A glycine, the one residue with no side chain to cover its backbone, sits in a loop at this binding site, among hydrophobic and acidic neighbors. The target is an HTH MerR-type domain-containing protein from Paenibacillus, and the binder is a nanobody. All structures and binding outcomes described here come from computation, not measurement.

Target sequence: MNAERTYTIAQASSHTGLSGDTIRYYERIQLLPPPVRKENGHRRYTDDDIAMMKLLLCLKKAGLSLEEMKPFLGISLDGDLTEHQDLIDMMESHREKVRAQMEELAKVVAFIDEKLGNRSLANTGCEGN

Starting nanobody: EVQLVESGGGLVQPGGSLRLSCVGSGRGVRRHSMGWYRQAPGQEPEFLARINWAGYANYADSVKGRFTISRDLAKSTVYLQMDYLKPEDTAVYYCNAERFLSKDSAWGQGTQVTVSS

Numbering runs sequentially along each chain, without an antibody scheme. The glycine is the target's G74. Every replacement is made in the binder, and the residues it contacts belong to the target. Each design is compared with the baseline, the best design up to that point.

## Design 1: S33A and F100T

In CDR1, S33 rests against the target's G74. In CDR3, F100 covers A51, M52, L55 and G74. Binding-wise, the S33A/F100T variant is predicted to improve, and it becomes the baseline.

A33 stays against G74, while T100 keeps the M52 contact and hydrogen-bonds to the G74 backbone. Binder residues R50 and W53 also gain hydrogen bonds. A small polar side chain may suit the exposed backbone better than a ring, though the credit cannot be divided between the replacements.

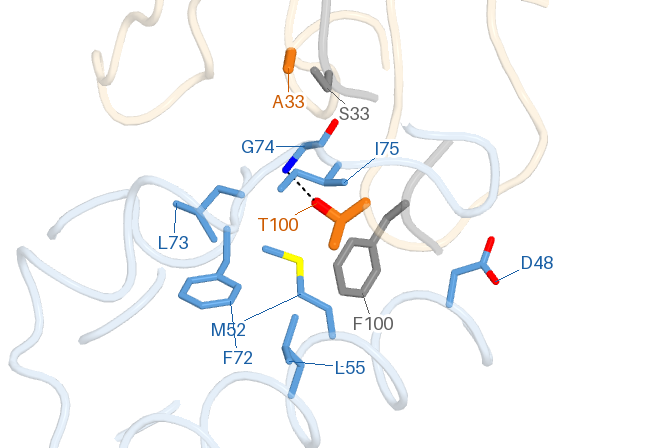
F100T and S33A near target residues M52, L55 and G74, with old side chains in gray, new ones in orange and target residues in blue. Each close-up shows one of several predicted models, with close polar atoms joined by dashes; only those that persist from model to model count as bonds in the text.

## Design 2: Y56L and E98S

Y56, in CDR2, lies against K70 and P71, and E98, in CDR3, touches S76. In the model, this pair seems to hurt binding, and the baseline stands.

L56 keeps both partners, and S98 hydrogen-bonds to the G74 backbone. The contacts offer no clear explanation, although leucine may cover the proline less well than an aromatic ring does.

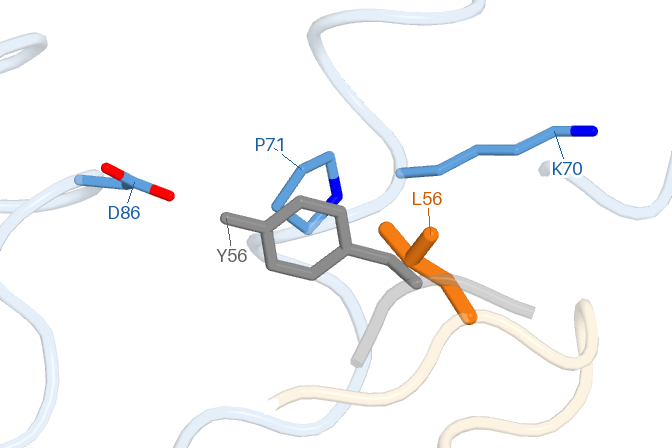
Y56L beside target residues K70, P71 and D86.

## Design 3: R31K and S102T

R31, in CDR1, touches P33 and V36 and forms a salt bridge with D49. S102, in CDR3, pairs its backbone with that of L77. Modeling suggests that the binder loses affinity with these replacements, so neither is kept.

K31 preserves the salt bridge but leaves V36. T102 bonds to S76 instead of L77, and the neighboring L101 loses its backbone bond to the target's I75. Disturbed backbone pairing is one plausible cost.

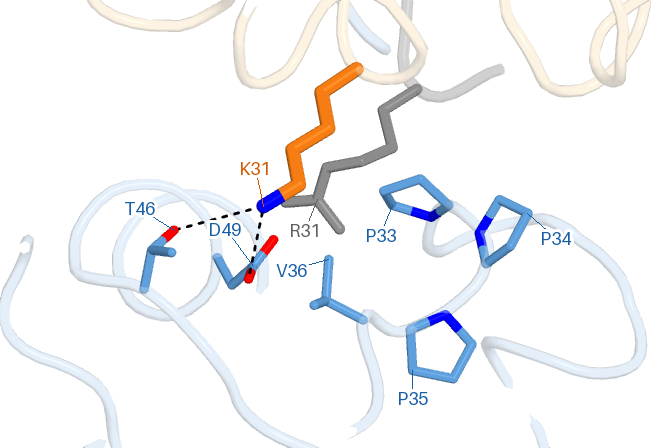
R31K near target residues P33, V36 and D49.

## Design 4: R50W and N52I

Both positions lie in CDR2. R50 forms a salt bridge with E83 and a hydrogen bond with H84, while N52 bonds to the backbone of K70 and L73. Together, the replacements are predicted to hurt binding badly and are discarded.

The variant cannot be placed reliably on the target. Hydrophobic side chains probably leave these polar partners unsatisfied, but either replacement could be responsible.

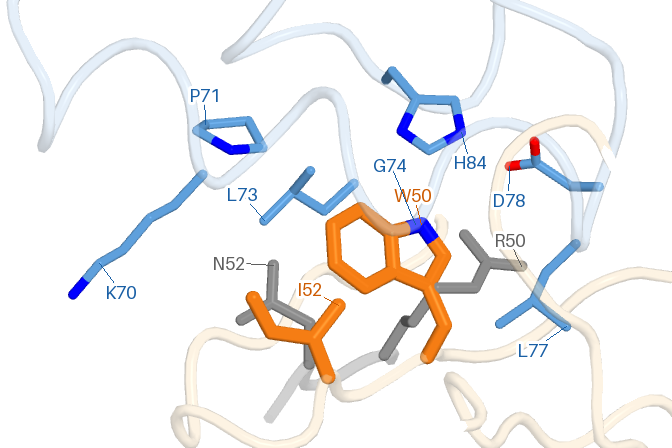
R50W and N52I with target residues K70, L73 and H84.

## Design 5: A33V and A54Y

A33 sits against G74, and A54, in CDR2, touches Q30 and K70. For this variant, predicted binding is severely impaired, and the baseline stays.

No convincing complex emerges. Both replacements enlarge a small residue already in contact with the target, so crowding at one or both positions is a reasonable inference.

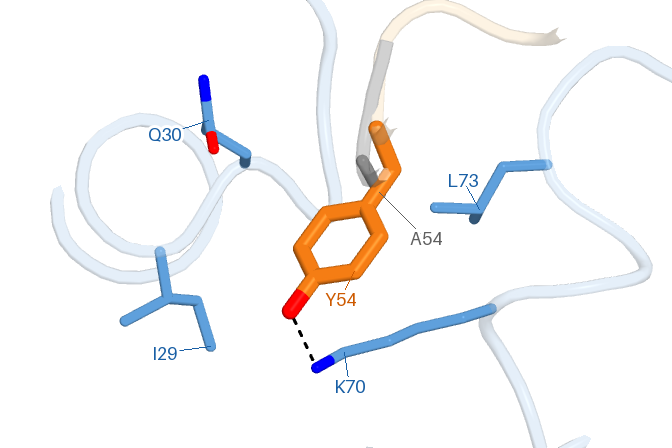
A54Y among target residues Q30, K70 and L73.

## Design 6: S102R

S102 holds the target's L77 through a backbone hydrogen bond. The computed verdict on S102R is that it seems to help binding, and it joins the baseline.

R102 keeps that bond and reaches D48, forming a salt bridge. Arginine's length and positive charge probably let it engage the acidic helix without giving up the backbone pairing.

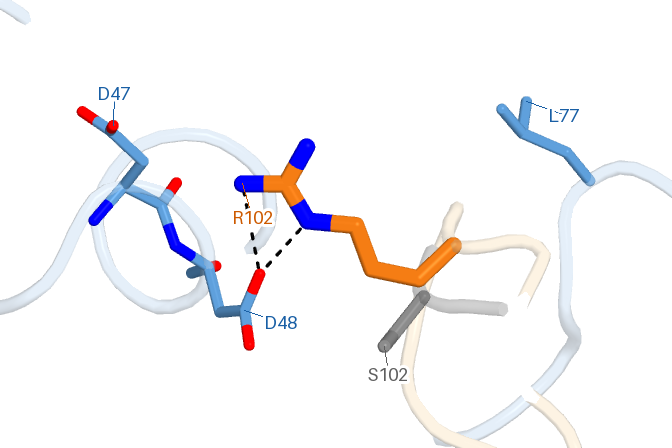
S102R near target residues D47, D48 and L77.

## Design 7: A33S and W53Y

A33 touches G74. W53, in CDR2, lies against P33, M52, L73 and G74 and hydrogen-bonds to the backbone of Q30 and L31. Modeling suggests a large loss of affinity, and the pair is dropped.

S33 still touches G74. Y53 keeps the L31 bond but loses Q30, M52 and G74, and the binder's R50 lets go of E83 and H84. The smaller ring may fill the hydrophobic patch poorly, although this design does not isolate it.

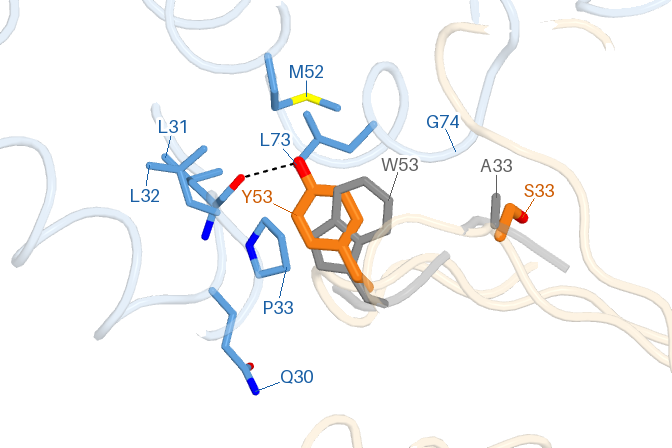
W53Y and A33S with target residues L31, P33, M52, L73 and G74.

## Design 8: W53Y

Consider W53Y alone, replacing the tryptophan that spans P33, M52, L73 and G74. It is predicted to hurt binding greatly, and tryptophan stays.

Y53 again loses M52 and the Q30 bond, while CDR3 loses its backbone bonds to the target's I75 and L77. This replacement is enough to cause a large setback, which suggests that the broad indole helps seat the whole interface.

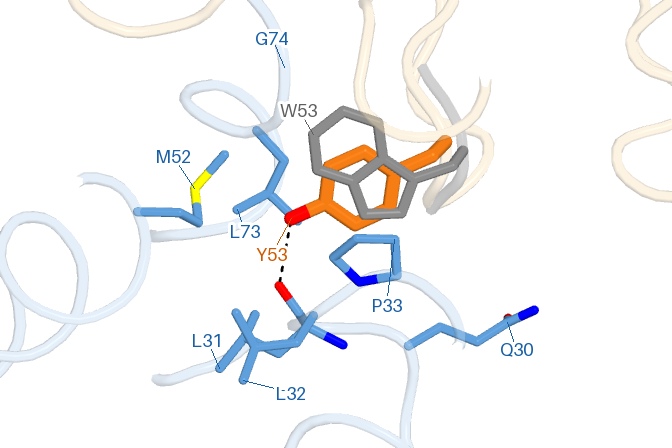
W53Y among target residues Q30, L31, P33, M52 and L73.

## Design 9: E98L

E98 hydrogen-bonds to both the side chain and the backbone of S76. In predicted binding, the E98L variant is impaired, so it is set aside.

L98 touches I75 and S76 but cannot hydrogen-bond through its side chain. Added hydrophobic contact apparently does not compensate at this polar stretch of loop.

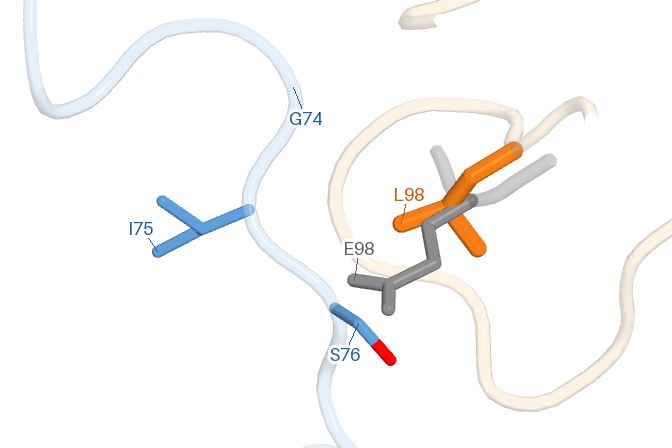
E98L beside target residues G74, I75 and S76.

## Design 10: R30K and N52F

R30, in CDR1, only grazes P33 and P34, whereas N52 bonds to the backbone of K70 and L73. The prediction is that this pair does major harm to binding, and the baseline holds.

The model finds no dependable binding arrangement. N52F is the likelier cause, since it removes a bonding amide as N52I did, but neither asparagine replacement is tested alone.

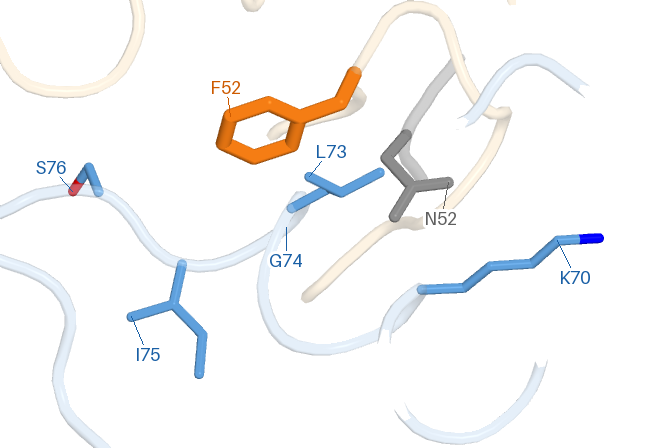
N52F near target residues K70, L73 and G74.

## Design 11: Y56W and E98T

Y56 rests on K70 and P71, and E98 bonds to S76. Modeling suggests that the binder retains about the same affinity, and the baseline is not replaced.

W56 keeps both contacts and extends to D86. T98 touches S76 and hydrogen-bonds to the G74 backbone. An aromatic ring and a polar side chain may each preserve the old role, or a gain may offset a loss.

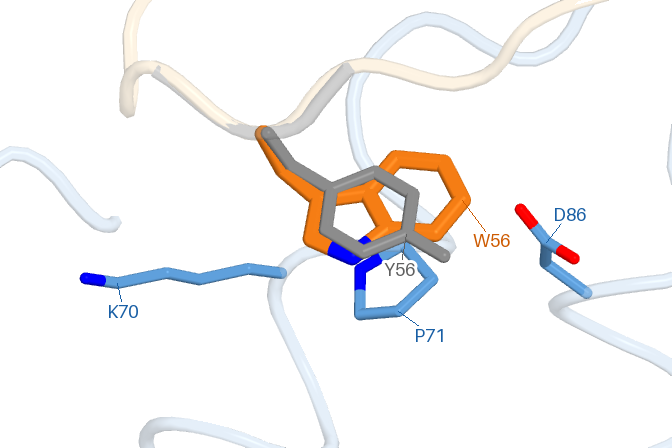
Y56W with target residues K70, P71 and D86.

## Design 12: E98K and R99S

E98 bonds to S76, and its CDR3 neighbor R99 forms a salt bridge with D48. Taken together, these replacements are expected to hurt binding and are not kept.

K98 merely brushes G74 and E83, and S99 hardly reaches D48. The binder's R102 also loses its backbone bond to L77. CDR3 probably suffers from giving up polar anchors without finding new ones.

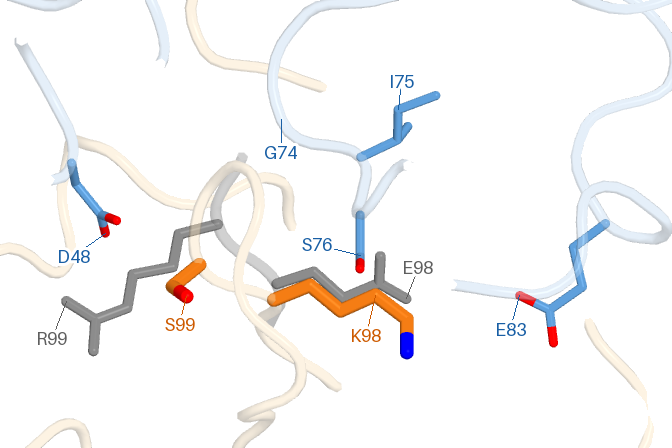
E98K and R99S near target residues D48, S76 and E83.

## Design 13: Y56M and E98Q

Here too, the old residues are Y56, against K70 and P71, and E98, bonded to S76. Computed binding is sharply impaired, leaving the baseline in place.

M56 and Q98 touch the same partners, but the hydrogen bonds from position 98 disappear, as does the bond from W53 to the target's L31. Losing the ring at 56 may also matter, yet the contacts scarcely explain so large a drop.

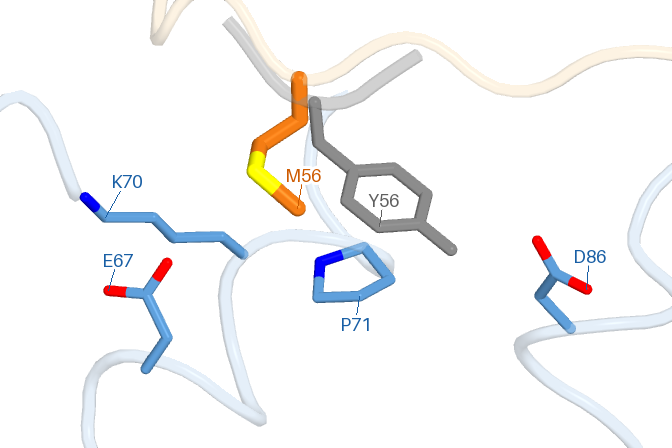
Y56M beside target residues K70 and P71.

## Design 14: R99H

R99 lies against D48 and pairs with its charge. In the model, R99H seems to hurt binding severely, and arginine is retained.

H99 still touches D48 but forms no salt bridge, and the binder's R102 loses its backbone bond to L77. Histidine is shorter and mostly neutral, so, like serine, it probably cannot anchor CDR3 to the acid.

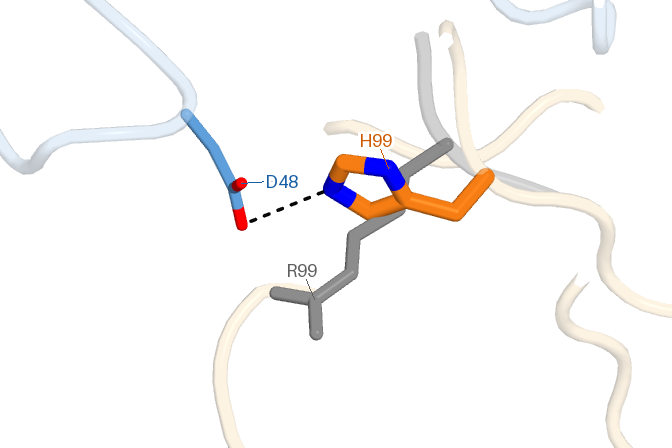
R99H facing target residue D48.

## Design 15: E98R and R102S

E98 bonds to S76, while R102 engages D48 and the L77 backbone. Modeling suggests that the binder loses affinity, and neither replacement is carried forward.

R98 touches S76 without hydrogen-bonding, and S102 has only a glancing contact there. Undoing the helpful S102R replacement plausibly contributes, so the effect of R98 itself is uncertain.

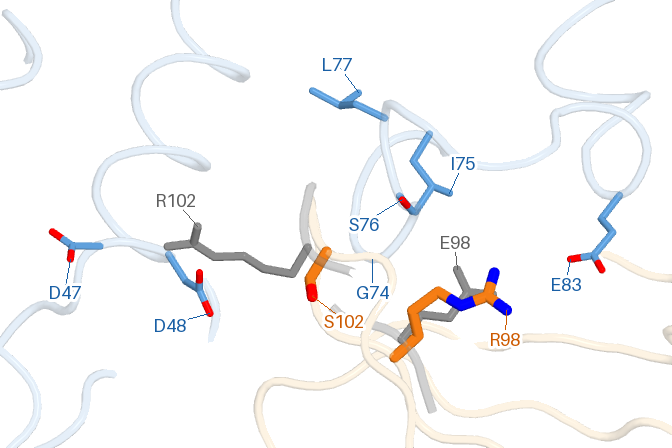
R102S and E98R with target residues D48, S76 and L77.

## Design 16: V29I and A54T

V29, in CDR1, has no persistent contact with the target, and A54 touches K70. This pair is predicted to help binding and becomes the baseline.

I29 also makes no lasting contact, while T54 adds L31 alongside K70. The binder's R50 loses touch with H84. Threonine may fill a space too small for tyrosine, although an indirect contribution from I29 remains possible.

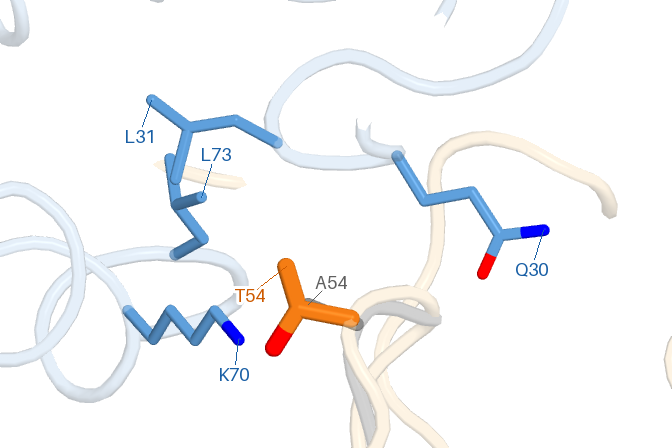
A54T between target residues L31 and K70.

## Design 17: R31E and E98Y

R31 touches P33, bonds to the P34 backbone and forms a salt bridge with D49. E98 touches S76 and lies near the similarly charged E83. For binding, the predicted result is a severe impairment, and the baseline stands.

Y98 contacts I75 and hydrogen-bonds to S76, but E31 puts a negative charge beside D48 and D49. Trading attraction for repulsion is the likeliest explanation, though it is not isolated.

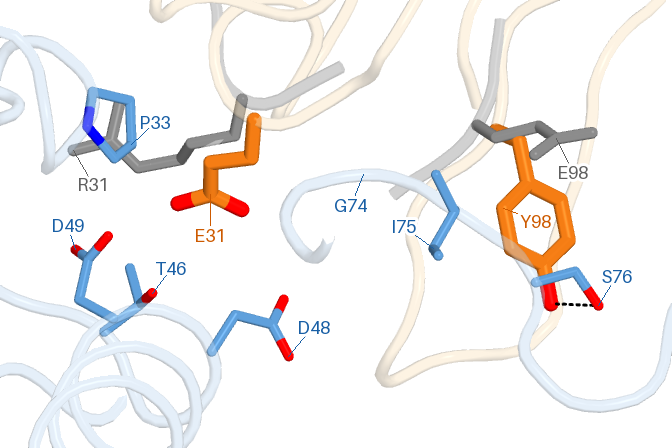
R31E and E98Y near target residues D48, D49, I75 and S76.

## Design 18: Y56E and R102Q

Y56 covers K70 and P71, and R102 holds D48 and L77. Computationally, this pair seems to do great harm to binding, and it is dropped.

No trustworthy complex is obtained. Losing the ring and the salt bridge could each contribute, as could adding negative charge against a largely acidic site.

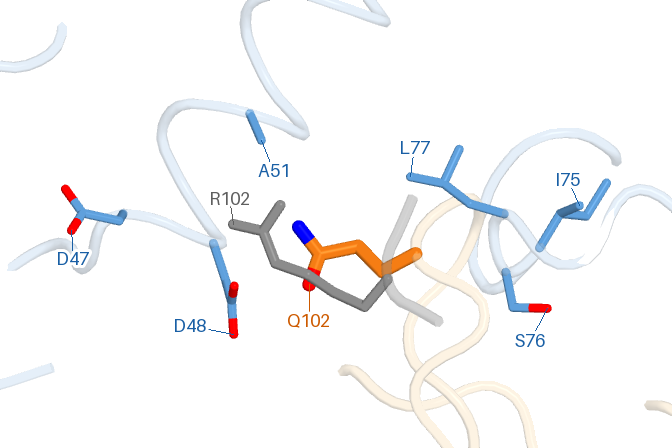
R102Q, laid onto the earlier design's pose, near target residues D47, D48 and L77.

## What the target asks of a binder

Design 16 is the best overall, carrying V29I, S33A, A54T, F100T and S102R. It is predicted to bind far better than the starting nanobody, and its interface is modeled with confidence.

Final nanobody: EVQLVESGGGLVQPGGSLRLSCVGSGRGIRRHAMGWYRQAPGQEPEFLARINWTGYANYADSVKGRFTISRDLAKSTVYLQMDYLKPEDTAVYYCNAERTLRKDSAWGQGTQVTVSS

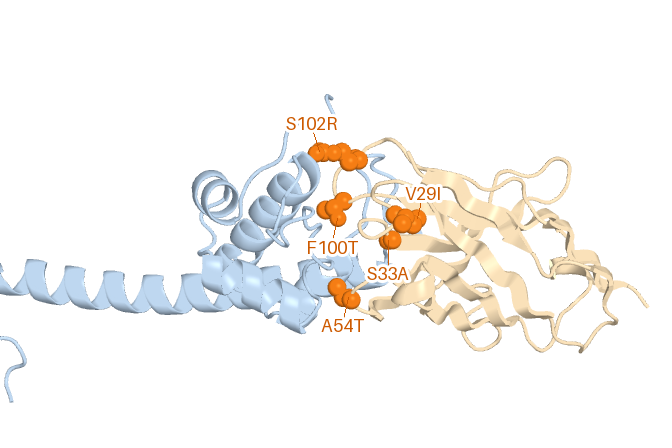
The whole final complex, with the target in pale blue, the binder in pale orange and side chains that differ from the start as orange spheres.

The predictions favor arginines at binder positions 31, 99 and 102, facing the target's D48 and D49, and tryptophan at 53, across P33, M52, L73 and G74. Single replacements support the choices at 53, 99 and 102, and favor glutamate over leucine at 98.

Paired replacements give more tentative guidance. They favor small residues at 33, 54 and 100, an aromatic ring at 56, arginine at 50 for the target's E83, and asparagine at 52 for the backbone of K70 and L73. Along the target loop from G74 to L77, the favored CDR3 makes hydrogen bonds to the backbone through T100, L101 and R102.

The predictions argue against negative charge beside the aspartates, a smaller ring at 53, bulk at the close-fitting positions, and hydrophobic side chains in place of those that hydrogen-bond to the target.